The target is a tyrosine-protein phosphatase domain-containing protein from Cryptophyceae.

Target sequence: MAAKVVPPFRFAIVEVGVYRGAYPTLKNFAFLKSLHLKTMISLIPETPTNDLEDFCAMEGIQHIHHMVEKRKDDLTITVKDVVSILSTIVRSSQLPIYVHCLDGSEVTGLVFACLRRLQAWHYECIVNEFCRYARSGEISSAGV

Starting nanobody binder, numbered sequentially rather than by an antibody scheme: EVQLVESGGGLVQAGGSLRLSCVASGISIKYDNLAWYRQPPGNERDWVATIGLRQTLYADSVKGRFTVSRDNAKNTLYLQMNSLEPEDTATYYCWDTDYEIWGQGTLVTVSS

Predicted structure:
Amino acid sequence: MAAKVVPPFRFAIVEVGVYRGAYPTLKNFAFLKSLHLKTMISLIPETPTNDLEDFCAMEGIQHIHHMVEKRKDDLTITVKDVVSILSTIVRSSQLPIYVHCLDGSEVTGLVFACLRRLQAWHYECIVNEFCRYARSGEISSAGV
Amino acid sequence: EVQLVESGGGLVQAGGSLRLSCVASGISIKYDNLAWYRQPPGNERDWVATIGLRQTLYADSVKGRFTVSRDNAKNTLYLQMNSLEPEDTATYYCWDTDYEIWGQGTLVTVSS
Repeated sequence: MAAKVVPPFRFAIVEVGVYRGAYPTLKNFAFLKSLHLKTMISLIPETPTNDLEDFCAMEGIQHIHHMVEKRKDDLTITVKDVVSILSTIVRSSQLPIYVHCLDGSEVTGLVFACLRRLQAWHYECIVNEFCRYARSGEISSAGV
Repeated sequence: EVQLVESGGGLVQAGGSLRLSCVASGISIKYDNLAWYRQPPGNERDWVATIGLRQTLYADSVKGRFTVSRDNAKNTLYLQMNSLEPEDTATYYCWDTDYEIWGQGTLVTVSS
């Protein structure tokens, strides 16, 4: 029987070749390999684990780490971080790309809310997308 | 109340075709990431396919045989299954990734 292929928690297709989700574990690597990723962006407070670093190296994936920590009512992500991340996402040479945080919710959701703002989405659509992934259904003060 | 209801399962001979439906109520699926999963007897759920707005991803085991589509007017997700094999025998579930809800499942049995 072939090995089970398991997407990361909260995996979603944002745009063609632009993916989001939670921190990938060993069980997710076969799925991620099938995406033929060029870039992975980790939005987490700690250095990515050795197994994730090894996976990216083995698959030829450019692994970018932004140190981002969720605090009570705020994230430590800077405007410079957001601009850098969005600049990567919009460059076709960096795609396909997987952008993740720990649980795939608020930190990753903020980045993609900003992307939707640049794409001129209606505010209600941005809020609805964010709340679906934030699990609370509330608008965070850290939102765009 | 938000629900996903799968239908269209049944018994089919190997090499045959079947189309599954997943009807959503209480939400619009127009912009949602939706997925099909399947649970073979005695095993865990396996990912089959995920559909976003402009891209669909398939498990290697079903590529070229299965096609996912959605009909926004009917608020329905479809799974067209062709060239079915006994290994495709499973209960098939739809999943709305955005709302994180499962359907109840529909059984597909593929006989030799």

All structures and binding outcomes described here are computed predictions, not measurements.

The first step makes the edits D98Y and E100S in the binder's CDR3. The predicted outcome for binding is a decline. Binder D98 forms a salt bridge with target R132 and a hydrogen bond with target Y133, whereas Y98 only rests against R132. Binder S100 gives up the salt bridge from E100 to target R10, and binder T50 loses contact with target I13. Removing acidic partners from these arginines is a plausible cost. The starting design remains the parent, the best design so far and the basis for further edits.

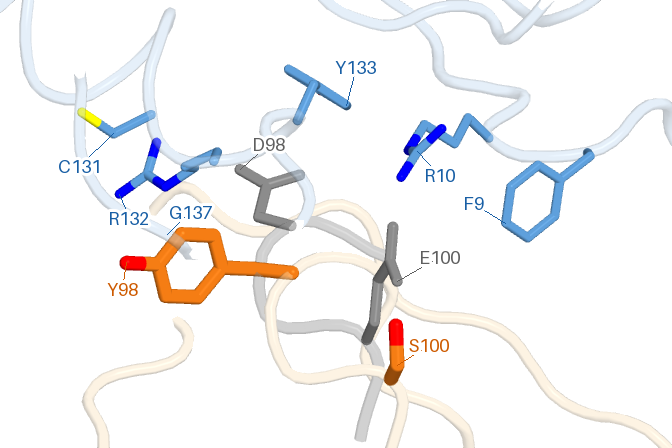
Binder edits D98Y and E100S are shown near target R10, R132 and Y133, with old side chains in gray, new ones in orange and target residues in blue. Only one of the repeated predictions is pictured each time, with dashes for its possible hydrogen bonds; the text goes by what most predictions agree on, which may be fewer bonds.

Given R54S in CDR2 and D98P in CDR3, the variant is expected to surpass the parent in binding the target. Binder position 54 trades a salt bridge with target E15 for a hydrogen bond to the backbone of target V16. Binder P98 lacks the aspartate's polar bonds but lies against target R132 and Y133, and its rigid ring may steady the loop. Binder D46 also gains a hydrogen bond to the target V5 backbone, and binder T97 meets target R10. Neither edit can be credited alone, and both enter the new parent.

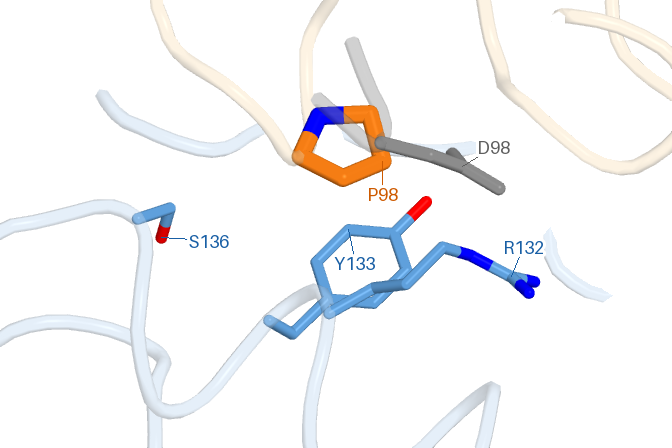
Binder edit D98P is shown with target R132, Y133 and S136.

With Y31F in CDR1 and G52E in CDR2, predicted binding is far weaker than for the parent. In the parent, binder Y31 only grazes target R132, as binder G52 does target I13. The variant cannot be placed reliably on the target, so its contacts are unknown. One possibility is that a charged side chain does not fit where glycine sits beside the nonpolar I13. Both edits are dropped.

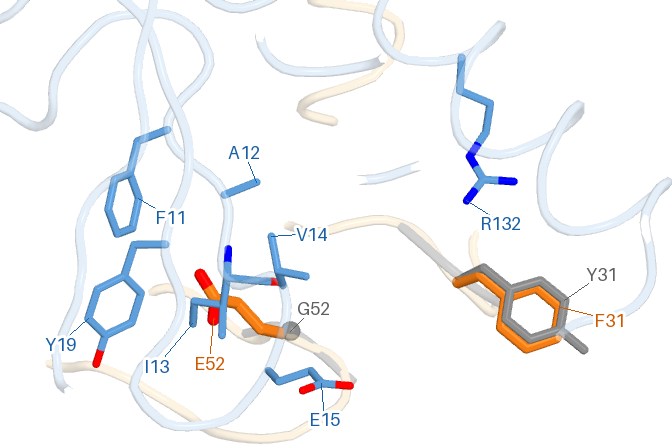
Binder edits Y31F and G52E are overlaid on the parent's pose, near target I13, E15 and R132.

The next step introduces N33H in CDR1 and S54N in CDR2. The modelled result is a large decline in binding. Binder H33 keeps the asparagine's contacts with target A12 and I13, including the backbone hydrogen bond, and adds a hydrogen bond to target Y133. Binder Y31 also settles against target R132. However, binder N54 loses the serine's bond to target V16, and binder Q55 no longer packs against target Y19. These mixed changes do not readily explain so large a decline. The parent is kept.

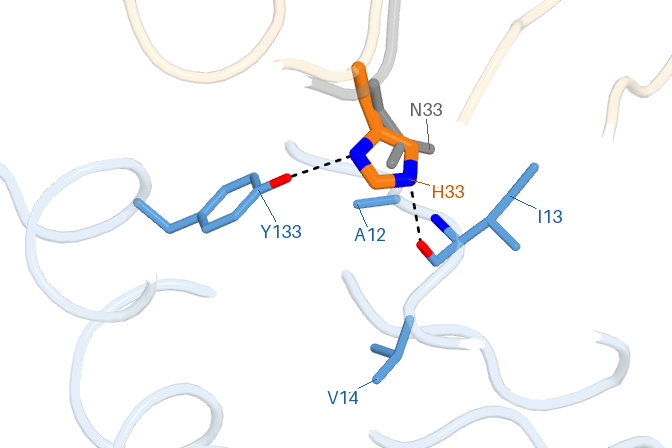
Binder edit N33H is shown with target A12, I13 and Y133.

Given N33S and P98W, the binder is expected to fall far short of the parent in affinity. Binder S33 still bonds to the target I13 backbone but loses its packing against that residue, while W98 covers target R132 and Y133 as proline does. Binder T50 gains contact with target F11, but binder D46 and S54 lose their hydrogen bonds to the target backbone. These distant losses suggest that the whole binder shifts. Neither edit is retained.

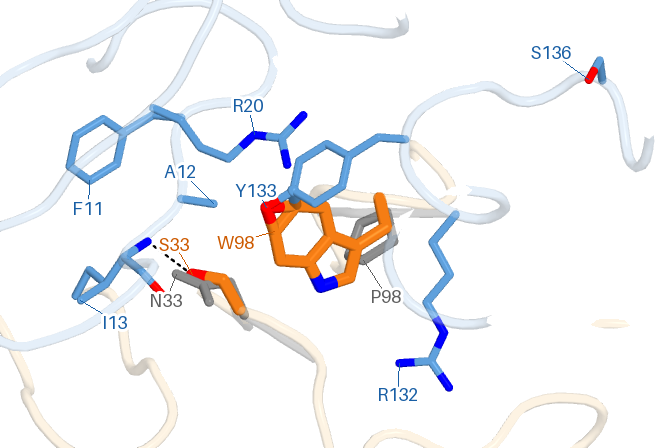
Binder edits P98W and N33S are shown with target A12, I13, R132 and Y133.

With N33M and Q55A in the binder, computed binding is much weaker than for the parent. No dependable bound arrangement emerges. In the parent, Q55 in CDR2 lies against target I13, V16 and Y19, and hydrogen-bonds to Y19 and the target G17 backbone. Alanine cannot supply those bonds, and methionine lacks the amide of binder N33, so either edit could be responsible. The parent stands.

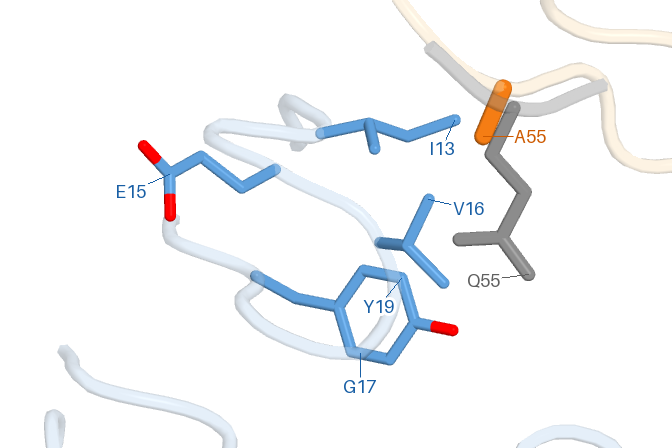
Binder edit Q55A is shown with target I13, V16, G17 and Y19.

The binder next receives Y31H and E100F. The predicted effect on binding is a steep decline. Binder H31 sits more closely against target R132 than tyrosine does. Binder F100 keeps contact with target F9 and reaches target S136 and G137, but loses the glutamate's packing and salt bridge with target R10. The added contact apparently fails to replace the charge pair, although H31 may share the blame. Both edits are discarded.

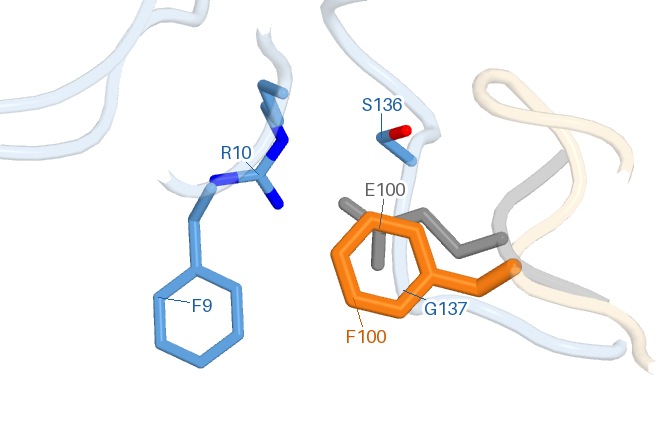
Binder edit E100F is shown with target F9, R10, S136 and G137.

Given D32L and N33T in CDR1, the variant is expected to bind less well than the parent. Binder L32 touches target R132 but cannot form the aspartate's salt bridge. Binder T33 preserves the contact with target A12 and the hydrogen bond to the target I13 backbone, but not the packing against I13. A new contact between binder T50 and target F11 seems insufficient to offset these losses, and the parent is unchanged.

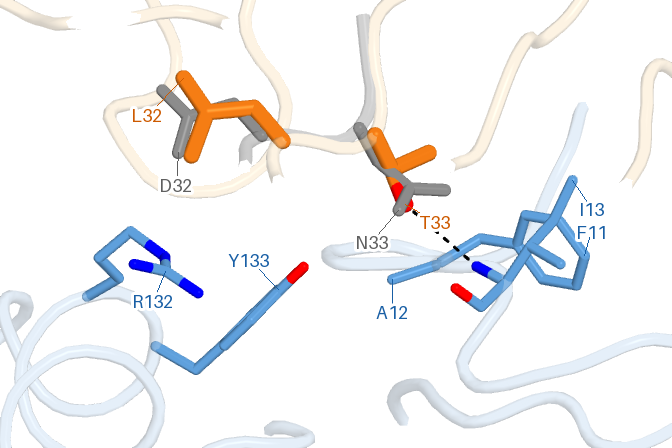
Binder edits N33T and D32L are shown with target A12, I13 and R132.

With L57F in CDR2 and E100W in CDR3, modelled binding is far weaker than for the parent. The variant's position on the target is uncertain. In the parent, binder L57 nestles among target F11, I13 and L35, a hydrophobic patch that may be too tight for phenylalanine. Tryptophan at binder position 100 also removes the charge that pairs with target R10. The two effects cannot be separated, and neither edit is kept.

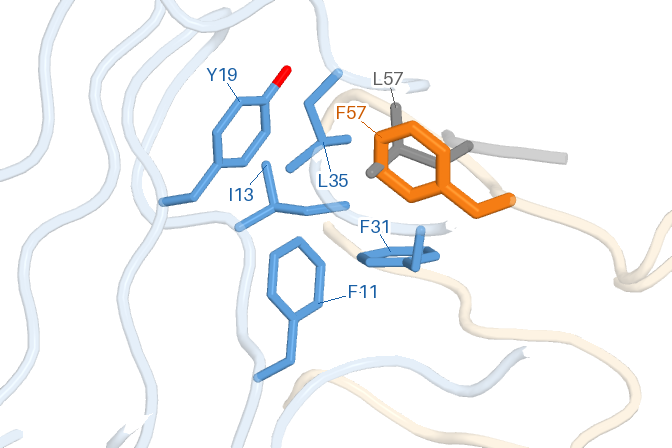
Binder edit L57F is shown with target F11, I13, Y19, F31 and L35.

The following step makes T50V in CDR2 and T97N in CDR3. The computed outcome for binding is a decline. Binder V50 keeps the threonine's contact with target I13 and adds target F11. Binder N97 stays against target R10 and gains a hydrogen bond to the F11 backbone. Since contacts are only gained, they do not explain the result. The parent is retained.

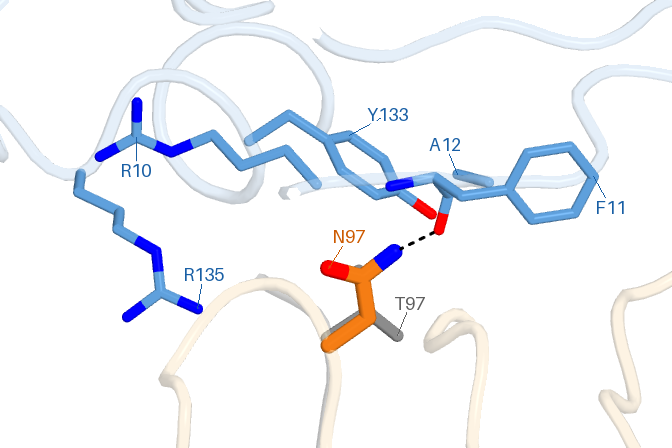
Binder edit T97N is shown with target R10, F11 and A12.

Given N33D and P98L, the binder is expected to fall short of the parent in affinity. Binder D33 holds the hydrogen bond to the target I13 backbone but no longer packs against I13, while L98 meets target R132 and Y133 as proline does. Binder S54 gains contact with target E15, but the salt bridge from binder D32 to target R132 disappears. That loss may matter, and it shows that edits can disturb a residue they leave unchanged. Both are set aside.

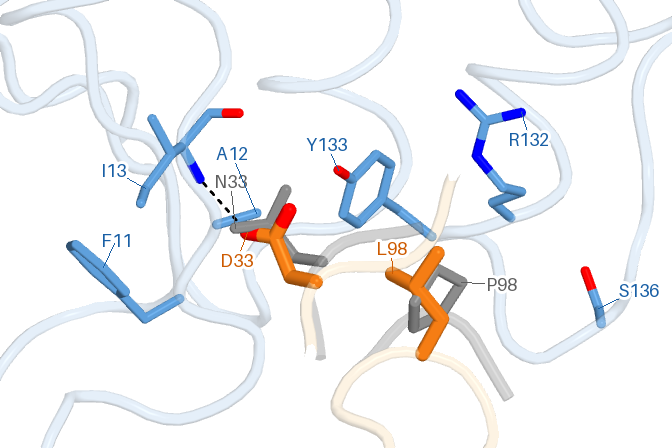
Binder edits N33D and P98L are shown with target A12, I13, R132 and Y133.

With Y31N and P98D in the binder, predicted binding is weaker than for the parent. Neither new residue holds a lasting contact with the target, so the proline's packing against target R132 and Y133 is gone. Binder D32 also loses its salt bridge to R132, and binder E100 its contact with target F9. Restoring D98 does not restore the bonds it makes in the starting design, which suggests that they depend on the surrounding residues. The parent stays.

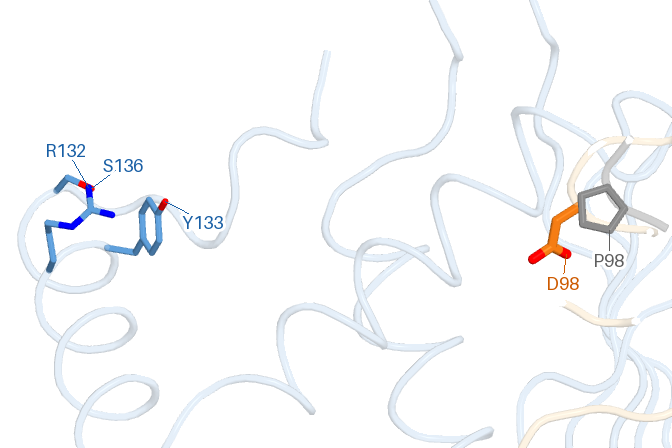
Binder edit P98D is shown with target R132, Y133 and S136.

The edits S54V and E100L are then made to the binder. The predicted outcome is a large drop in binding. Binder V54 rests against target E15 and V16 without the serine's backbone hydrogen bond. Binder L100 contacts target F9 and R10, as glutamate does, but forms no salt bridge. Both sites remain in contact while losing a polar bond, suggesting that packing alone is inadequate at one or both. Neither edit goes forward.

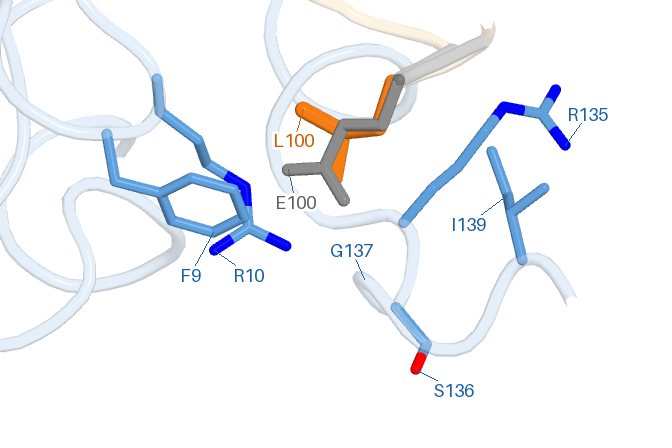
Binder edit E100L is shown with target F9, R10 and S136.

Given S54F and P98L, the binder is expected to hold the target less tightly than the parent does. Binder F54 exchanges the hydrogen bond to target V16 for contact with target V14 and E15. Binder L98 remains against target R132 and Y133 and adds a backbone hydrogen bond to target S136. Meanwhile, the salt bridges from binder D32 to target R132 and from binder E100 to target R10 are lost, which probably outweighs the gains. The parent is kept.

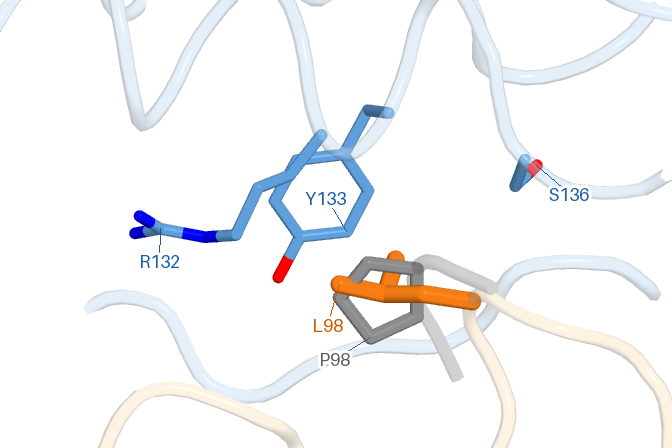
Binder edit P98L is shown with target R132, Y133 and S136.

With Y31E and T50N in the binder, computed binding is weaker than for the parent. Binder E31, like the tyrosine, only brushes target R132 and forms no salt bridge despite its charge. Binder N50 contacts target F11 instead of target I13. An amide may suit this nonpolar surface poorly, though the pair of edits leaves the cause open. Both are dropped.

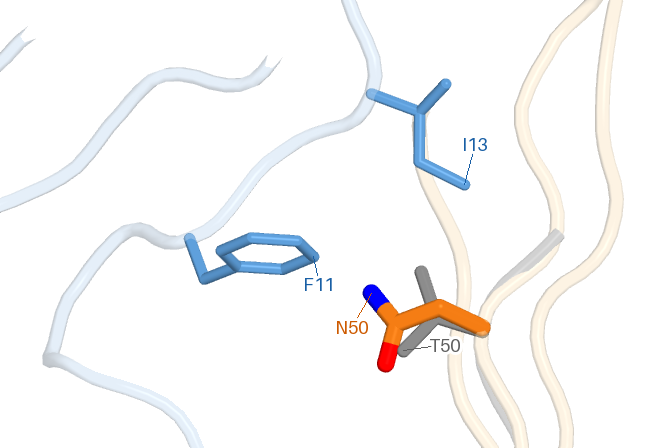
Binder edit T50N is shown with target F11 and I13.

The next step applies S54R and T97V to the binder. The modelled outcome for binding is an improvement. Binder R54, the starting residue, recovers its salt bridge with target E15 in place of the serine's hydrogen bond to target V16. Binder V97 lies against target R10 as threonine does, with a methyl replacing the hydroxyl, and binder Y99 gains contact with target R132. The benefit could come from the charge pair, the less polar contact or both. Both edits pass into the new parent.

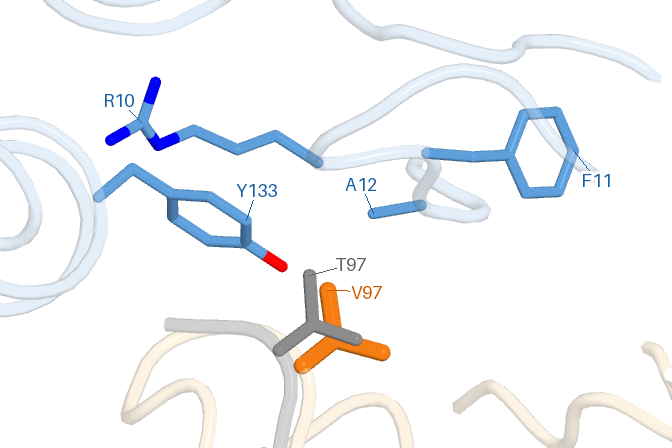
Binder edit T97V is shown with target R10, F11, A12 and Y133.

Given S28P in CDR1 and Y99I in CDR3, the variant is expected to roughly equal the parent in binding the target. Binder position 28 only skims target R132 as either residue, and binder I99 takes over the tyrosine's contact with that arginine. Binder E100 loses its contact with target F9. The result suggests that an aromatic ring is not essential at position 99, but without a gain the parent stays.

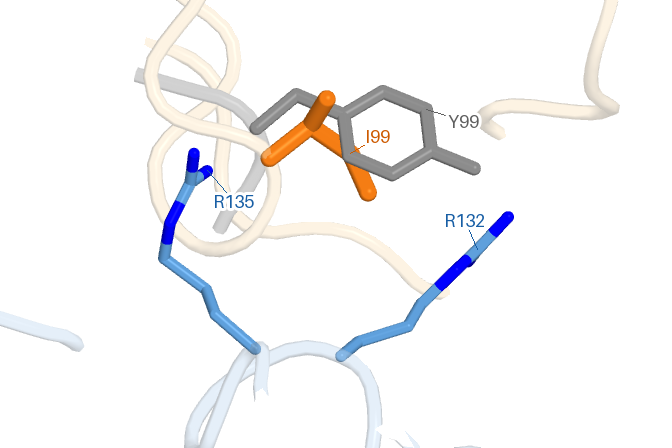
Binder edit Y99I is shown with target R132 and R135.

With D32E and Y99G in the binder, predicted binding is stronger than for the parent. Binder E32 maintains the salt bridge to target R132 with a longer side chain. Binder G99 gives up most of the tyrosine's contact with R132, while binder D96 gains a salt bridge to it. Removing the ring may let the arginine approach the acidic residues, or the reach of glutamate may position it better. Both edits are kept.

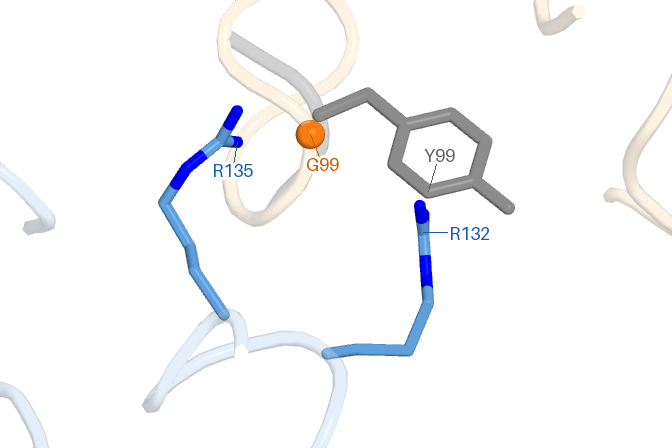
Binder edit Y99G is shown with target R132 and R135.

The best design overall carries D32E, T97V, D98P and Y99G. It is predicted to bind far better than the starting nanobody, and its interface is modelled with confidence.

Final binder sequence: EVQLVESGGGLVQAGGSLRLSCVASGISIKYENLAWYRQPPGNERDWVATIGLRQTLYADSVKGRFTVSRDNAKNTLYLQMNSLEPEDTATYYCWDVPGEIWGQGTLVTVSS

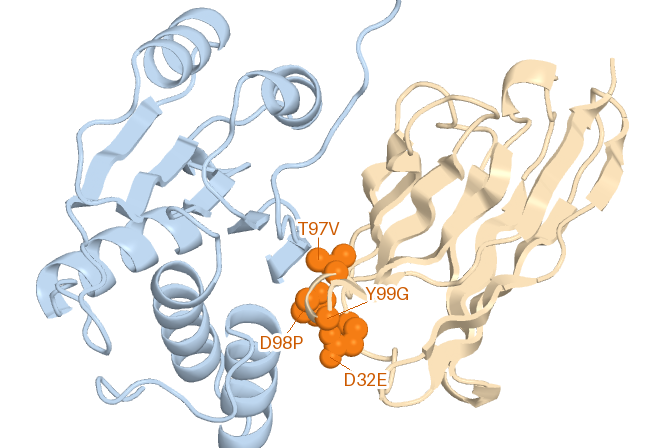
The whole final complex is shown with the target in pale blue, the binder in pale orange and the side chains that differ from the start as orange spheres.

The predictions favor a binder that covers the target's hydrophobic surface and pairs with the charges around it. Because the edits come in pairs, preferences at single positions are inferences. Binder W47 supplies an aromatic ring for target V5, P7 and F31, L57 an aliphatic side chain for target F11, I13, Y19 and L35, and T50 a small contact with I13. The amides of binder N33 and Q55 combine packing with hydrogen bonds to the target backbone at I13 and G17. Every variant that replaces N33 is predicted to bind worse, even when the hydrogen bond survives.

Around this core, the favored design places acidic E32 and D96 against target R132, E100 against target R10 and D46 against target K4, with basic R54 facing target E15. In CDR3 it uses compact residues: V97 beside target R10, P98 against target R132 and Y133, and glycine at 99. The predictions argue against trading the acids at binder positions 32 and 100 for hydrophobic contact, or removing the amides at 33 and 55. They also counsel caution in replacing Y31 or T50 and in adding bulk at 52, 57 or 98.